Target, the bacterial ribonuclease VapC: MRALLDVNVLIALHDCEHVHHDRAVEWFDANIEQGWASSPLTQNGCLRVMSQAAYSHPQPLAMLVHMLQSSTAAPWHQLWPDDISILDAAHFRHAHIHSPRQLTDLYLLGLAVQHQGCLVSFDQRMPLSAVHGAEPAHMVIL

Starting binder, a 72-residue miniprotein: SDEEAYEEVVEQVEAVLESDDNTEDMKIAKLYLRFFLKNLKKAHKRFRANPKKKGVLRFHIFHLNYFLKKIQ

The predicted pose of the binder on its target:
């Protein structure tokens, strides 16, 4: 399955000083041939987090744009458009969403299910039942 | 070979970092190259310890070669 990297996994992959870098690169080495994906949402999140003062070693936005331009130009990468909505009951069971903190990851899981791929995340728990068609194989926890 | 590709990209990155060009665009380019040279060297160390771990090494070699072509 092609893997959509959530924002934190995308950051960890690109920053060798990230606390979870070794976990991200170990997974990426084992799975690069299945390919990886990003969406506009994960690209925007990566740039925002790594450029903000709260990040451990913030970088200029211009440098981070070059970073993602280069990594997304690779033949293993595919852009997945943000073409579903968290509001759409065809994709989500809203009664099964129990925390606002889950919204972005559940959206990304729905996007991955639509593409017959998986979501890769460090976050341990989200209810697969909140996303129509989601199965354990669609979610990879590092 | 993956080792030759690594050595070639390191040589090119180091040549840019040592150049006298300090335009604003080149200052950003040098910051990018310093940041990702660290990533590349870490990936190479993992590859030397286990040659099956070549995916991240190839990812960073591609990444740096792509950028180096843009600044030429």
């Amino acid at each position: 399955m092609r893997a959509l990297l959530d924002v934190n996994v995308l950051i960890a992959l690109h920053d060798c000083e990230h606390v979870h870098h070794d976990r991200a690169v170990e997974w990426f080495d084992a799975n690069i041939e299945q390919g990886w994906a990003s969406s506009p949402l994960t690209q925007n999140g990566c740039l925002r987090v790594m450029s903000q003062a709260a990040y451990s070693h913030p970088q200029p936005l211009a440098m981070l744009v070059h970073m993602l331009q280069s990594s997304t130009a690779a033949p293993w990468h595919q852009l997945w458009p943000d073409d579903i909505s968290i509001l759409d009951a065809a994709h989500f069971r809203h009664a099964h969403i129990h925390s606002p903190r889950q919204l972005t990851d559940l959206y990304l899981l729905g996007l991955a299910v639509q593409h017959q791929g998986c979501l890769v995340s460090f976050d341990q728990r989200m209810p697969l039942s909140a996303v129509h068609g989601a199965e354990p194989a669609h979610m990879v926890i590092l | 070979s993956d080792e030759e590709a690594y050595e070639e990209v390191v040589e090119q990155v180091e040549a840019v970092l040592e150049s006298d060009d300090n335009t604003e665009d080149m200052k950003i380019a040098k910051l990018y190259l310093r940041f990702f040279l660290k990533n590349l060297k870490k990936a190479h160390k993992r590859f030397r310890a286990n040659p099956k771990k070549k995916g991240v090494l190839r990812f960073h070699i591609f990444h740096l070669n792509y950028f180096l072509k843009k600044i030429q």

The site was mostly helical. It ran from the target's L13 to E17, past H21, V25, F28 and D29, to a stretch from Q59 to W76 containing M63, H66, M67 and S70. The binder met it with helices 2 and 3. All structures and binding effects here are model predictions, not experimental findings. Each trial was built on the baseline, the best design so far. Substituted residues belong to the binder, and the residues they touch to the target.

Trial 1 combined F35M, F59V and Y66I. F35 had rested on D15, Q59 and M63, F59 on L13, H14, F28 and S71, and Y66 on S70 and A73. For this variant, predicted binding deteriorated sharply. No reliable pose emerged, so new contacts could not be read. Removing three aromatic rings at once may have stripped away too much packing.

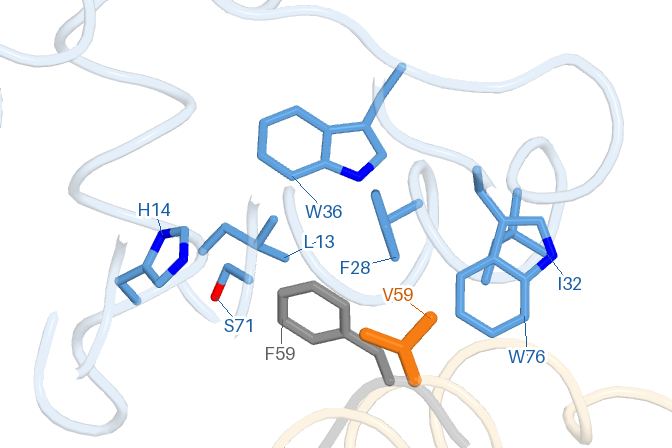
F59V, old side chain gray and new orange, with target residues including L13, H14, F28 and S71 in blue. Dashes in these pictures mark polar contacts in a single prediction; some don't hold up in repeat predictions, and the text doesn't count them.

Trial 2 tested F35W, N39H and Y66F. Positions 35 and 66 started as above, and N39 had hydrogen-bonded to the backbone of H14 and C16. With these substitutions, predicted affinity rose. W35 added a hydrogen bond to the H14 backbone and reached H57, H39 extended its backbone bonds to D15, and F66 kept tyrosine's contacts. Rings that both pack and donate hydrogen bonds plausibly suited this exposed backbone, though no substitution was isolated. All three entered the baseline.

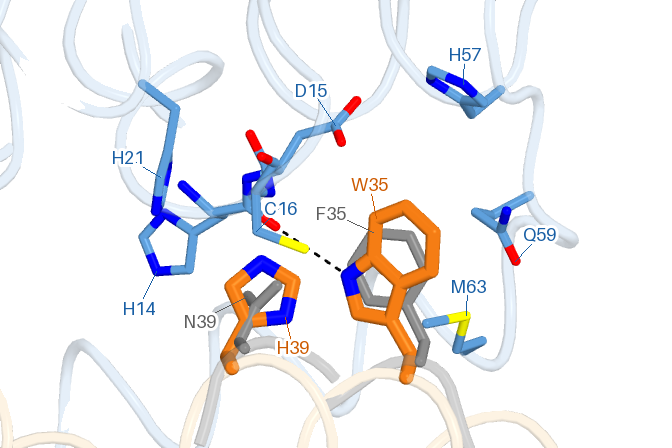
F35W and N39H with the target's H14, D15, C16, H57, Q59 and M63.

Trial 3 made three changes: A29G, R58H and N65R. Only R58 had a steady contact, with W76. The predicted outcome for binding was essentially no change. H58 still lay against W76 and the other two stayed clear of the target, so the interface probably saw little difference. The baseline stood.

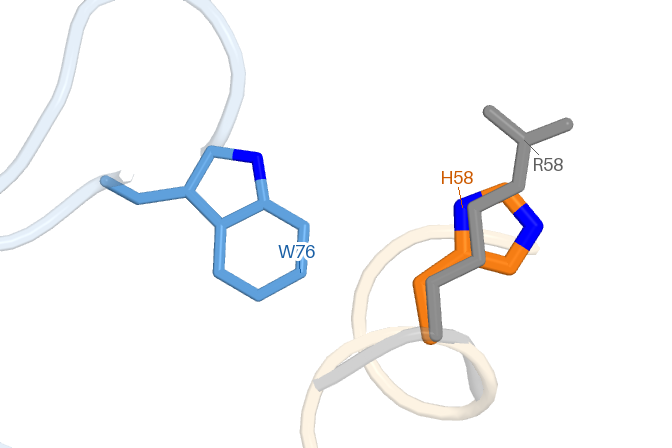
R58H beside the target's W76.

Trial 4 joined R58H to H60N and H63A. R58 had touched W76 and H60 nothing steadily, while H63 had packed on M67, S70 and S71 and hydrogen-bonded to S71 and the M67 backbone. With these in place, predicted binding stayed level, and none was kept. A63 touched only S70, but the binder's W35, F59 and F62 gained packing, perhaps offsetting the lost bonds.

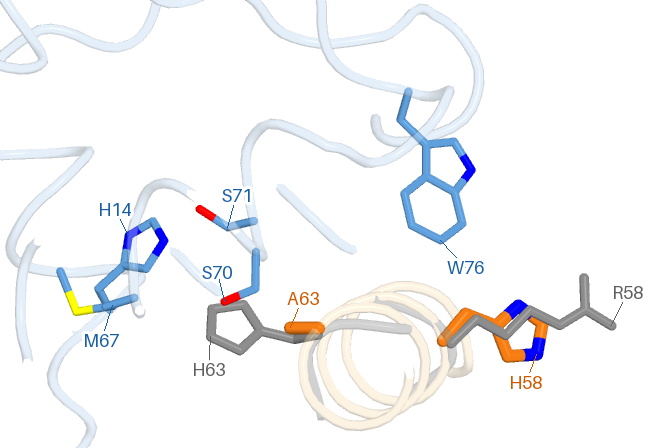
H63A and R58H with the target's M67, S70, S71 and W76.

Trial 5 introduced R46E, K54R and F59W. R46 had lain on V25 and formed a salt bridge with E26, K54 had grazed D29, and F59 had touched F28, S71 and W76. The changes greatly decreased predicted affinity and were discarded. E46 lost its contacts, and its negative charge was probably unwelcome near E26 and D29. W59 touched more of the pocket, including I32 and W36, but may have crowded it.

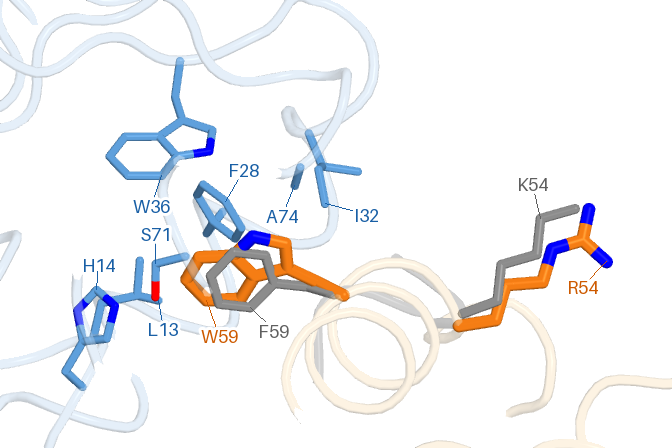
F59W and K54R with the target's L13, H14, F28, I32, W36 and S71.

Trial 6 tested Y32W, W35M and R58N. Y32 had packed on M63, H66 and M67 and hydrogen-bonded to S70. W35 had linked the H14 backbone to the M63 patch, and R58 had touched W76. For this variant, modelled binding deteriorated badly, leaving the baseline in place. The pose shifted: W32 moved toward Q59 and L64 without the S70 bond, M35 touched only H14 and C16, and N58 left W76. The bulkier ring at 32 may have forced the move.

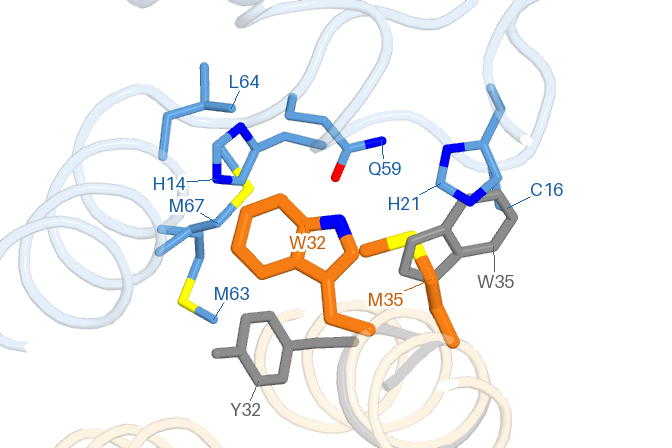
Y32W and W35M, with the old binder laid onto the new pose, near the target's H14, C16, Q59, M63, L64 and M67.

Trial 7 combined K53R, F66Y and F67L. K53 had formed a salt bridge with E26, F66 had rested on S70 and A73, and F67 on H66. With these substitutions, predicted affinity fell steeply, and they were dropped. R53 lost the bridge, Y66 added Q69, and L67 scarcely reached H66. The binder's I28 also came away from P60, A62 and M63, suggesting that this edge of the interface had loosened.

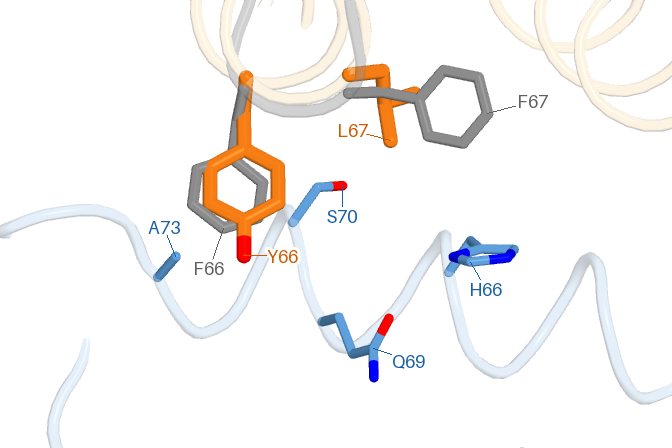
F66Y and F67L with the target's H66, Q69, S70 and A73.

Trial 8 brought together A29G, F36A and H63A. A29 had no steady contact, F36 had touched H14 and M67, and H63 had engaged M67, S70 and S71. The predicted outcome for binding was an improvement. G29 brushed H66, A36 made no steady contact and A63 touched only S70, but the binder's W35 gained M50 and M67, and its F59 gained W36. Smaller neighbours may have let these rings settle deeper. A29G and H63A had each appeared in neutral trials, which hinted at F36A or the combination without proving either. All three entered the baseline.

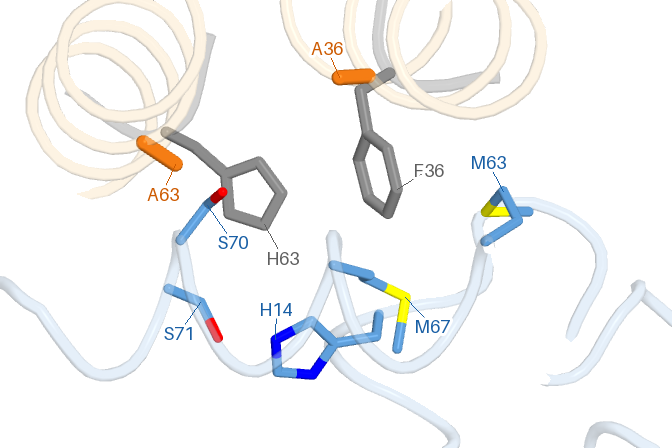
H63A and F36A with the target's H14, M63, M67, S70 and S71.

Trial 9 tested H39A, F47M and F66Y. H39 had bonded to the backbone of H14 and C16, F47 had no steady partner, and F66 had lain on S70 and A73. With these in place, predicted binding stayed level, as did the baseline. A39 merely touched C16, M47 remained uninvolved and Y66 kept both contacts. The hydrogen bonds from position 39 appeared dispensable.

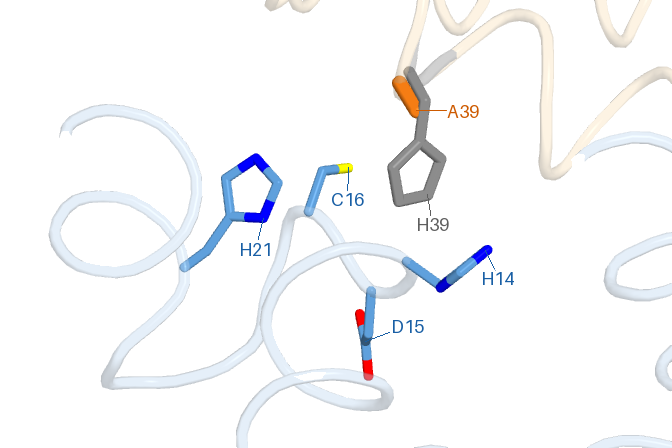
H39A with the target's H14, D15, C16 and H21.

Trial 10 introduced Y32W, F62Q and F67I. Y32 had held its S70 bond beside M63, H66 and M67, F62 had covered A73 through W76, and F67 had touched H66. The changes markedly decreased predicted affinity and were not kept. W32 packed without the bond, Q62 retained only A74 and P75, and I67 traded H66 for S70. Any of the three could have contributed, and polar glutamine seemed a poor match for that nonpolar loop.

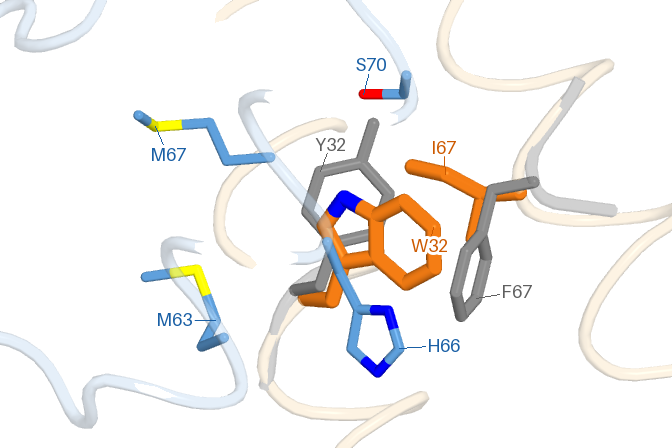
Y32W and F67I with the target's M63, H66, M67 and S70.

Trial 11 combined Y32M, H39S and A63L. Y32 had bonded to S70, H39 to the H14 and C16 backbone, and A63 had touched S70. For this variant, predicted binding persisted about unchanged, and the baseline stayed. M32 still packed on M63, H66 and M67, S39 made only glancing contact, and L63 added S71. Fit at 32 probably mattered more than the hydrogen bond.

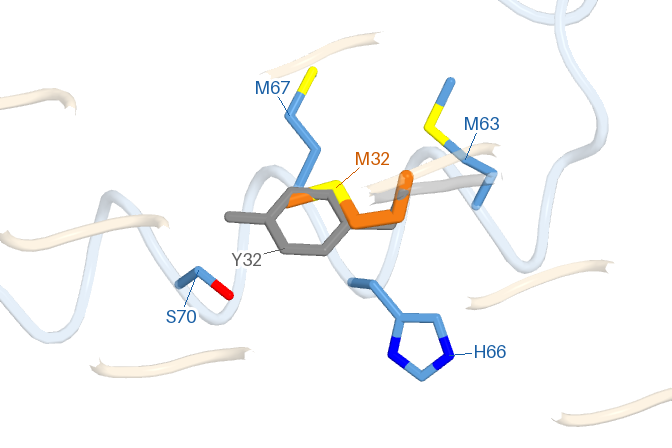
Y32M with the target's M63, H66, M67 and S70.

Trial 12 tested K42W, F59L and F67L. K42 had touched H21, F59 had sat among F28, I32, W36 and S71, and F67 had rested on H66. With these substitutions, predicted affinity fell, so none was adopted. W42 added C16 and V25, but L59 lost I32 and W36, L67 only skimmed the target, and the binder's W35 lost its backbone bond. Leucine probably filled both aromatic positions less well.

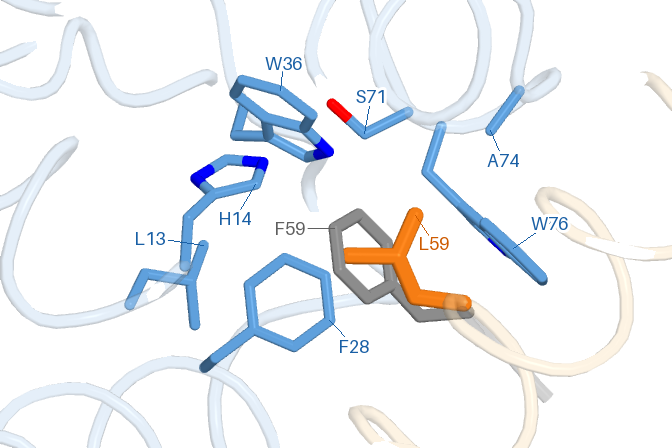
F59L with the target's L13, H14, F28, W36 and S71.

Trial 13 made the changes W35V, R46M and F66N. W35 had bonded to H14 and touched D15, M50, Q59, M63 and M67. R46 had lain on V25 and paired with D29, and F66 had covered S70 and A73. The predicted outcome for binding was little change, and the baseline stood. V35 kept only M63 and M67, M46 packed without a salt bridge, and N66 hardly touched the target. The contacts did not explain why so much loss was tolerated.

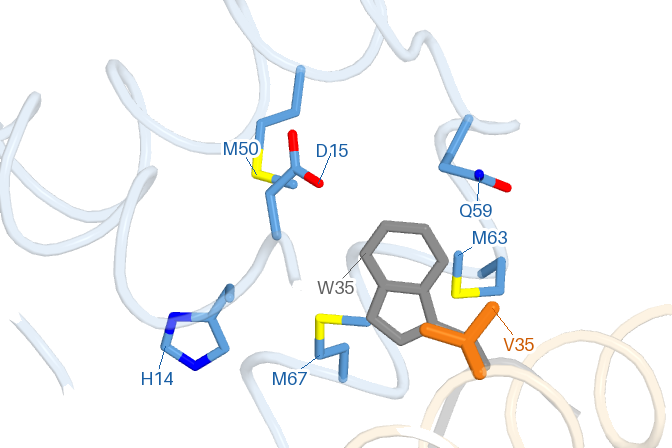
W35V with the target's H14, D15, M50, Q59, M63 and M67.

Trial 14 introduced H39Y, R58L and F67I. H39 had lain along H14, D15 and C16, R58 on W76, and F67 on H66. With these in place, predicted binding fell far below the baseline, which was retained. Y39 held only C16, L58 barely met W76, and I67 touched H66 and S70. The binder's W35 lost H14 backbone bonding, D15 and M50. Tyrosine may have displaced it, although F67I had also accompanied the decline in trial 10.

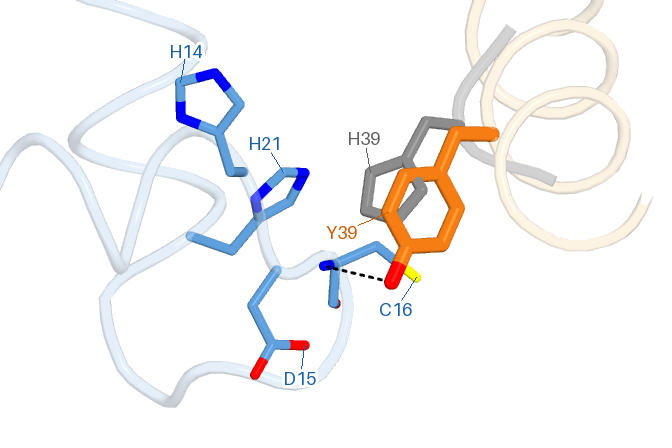
H39Y with the target's H14, D15, C16 and H21.

Trial 15 combined K38L, K42L and K53R. K38 had touched C16 and formed a salt bridge with E17, K42 had touched H21, and K53 had grazed D29. The changes did not appreciably alter predicted affinity and were not kept. Both leucines packed on C16, and R53 paired with E26. One peripheral salt bridge may simply have replaced another.

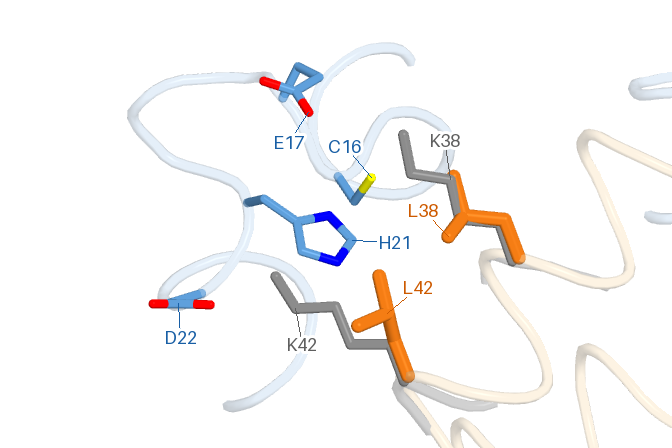
K42L and K38L with the target's C16, E17, H21 and D22.

Trial 16 tested H39M, K53N and A63T. H39 had bonded to the H14 and C16 backbone, K53 had brushed D29, and A63 had touched S70. For this variant, predicted binding remained about the same, and the baseline held. M39 packed on H14 through C16 and on H21, N53 still brushed D29, and T63 added S71. Flexible packing apparently served as well as hydrogen bonding at 39.

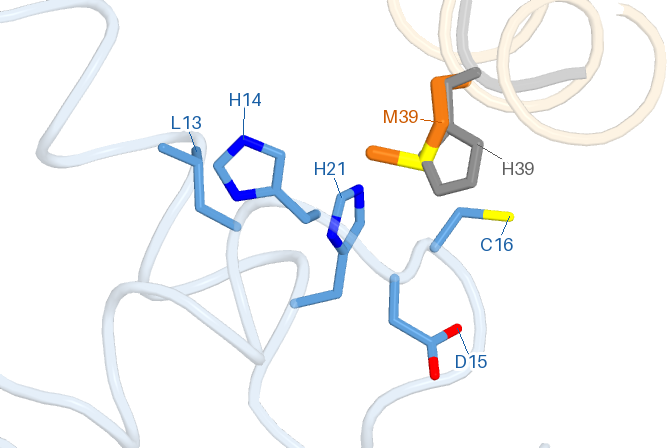
H39M with the target's H14, D15, C16 and H21.

Trial 17 introduced Y32F, K38P and F67L. Y32 had bonded to S70, K38 had paired with E17, and F67 had rested on H66. With these substitutions, predicted affinity fell, and they were discarded. F32 packed without the bond, P38 lost its contacts, and L67 still touched H66. Since the S70 and E17 interactions had each been lost harmlessly before, likelier causes were proline straining helix 2 or the missing ring at 67.

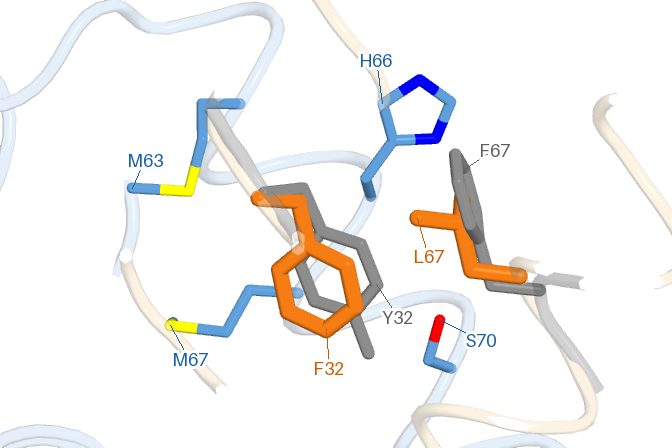
Y32F and F67L with the target's M63, H66, M67 and S70.

The best design came from trial 8 and carried A29G, F35W, F36A, N39H, H63A and Y66F. It had a confidently modelled interface and was predicted to bind far better than the start.

Final binder: SDEEAYEEVVEQVEAVLESDDNTEDMKIGKLYLRWALKHLKKAHKRFRANPKKKGVLRFHIFALNFFLKKIQ

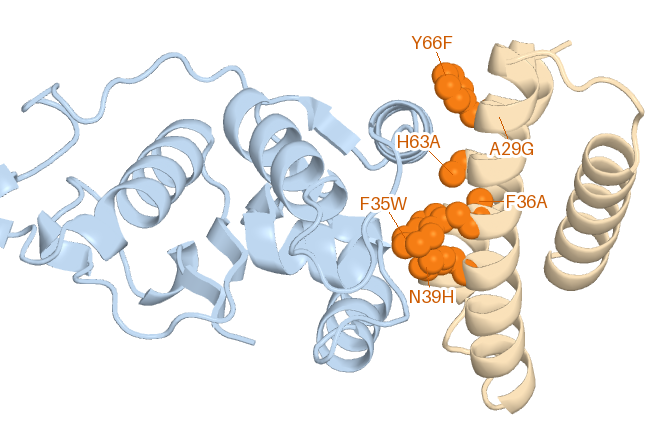
The final complex, target pale blue and binder pale orange, with side chains that differ from the start as orange spheres.

The predictions favored phenylalanine at binder position 59, in the target's F28, I32 and W36 pocket, and at 67, against H66. Every variant replacing either did worse, though always alongside other substitutions. They also favored tyrosine or methionine at 32 over the target's M63 and M67, and, on thinner evidence, phenylalanine at 62 on the A73 to W76 loop. The best design paired tryptophan at 35 and histidine at 39, both bonding to the target's backbone around H14, with small residues at 29, 36 and 63. Its G55 and V56 held the target's D29 through backbone bonds and were never varied.

Binder positions 39, 53, 63 and 66 accepted varied side chains, and 35 tolerated valine. Beyond keeping the phenylalanines, the predictions favored avoiding tryptophan at 32, methionine at 35, proline at 38, tyrosine at 39 and a negative charge at 46, each seen only in combinations that lost ground.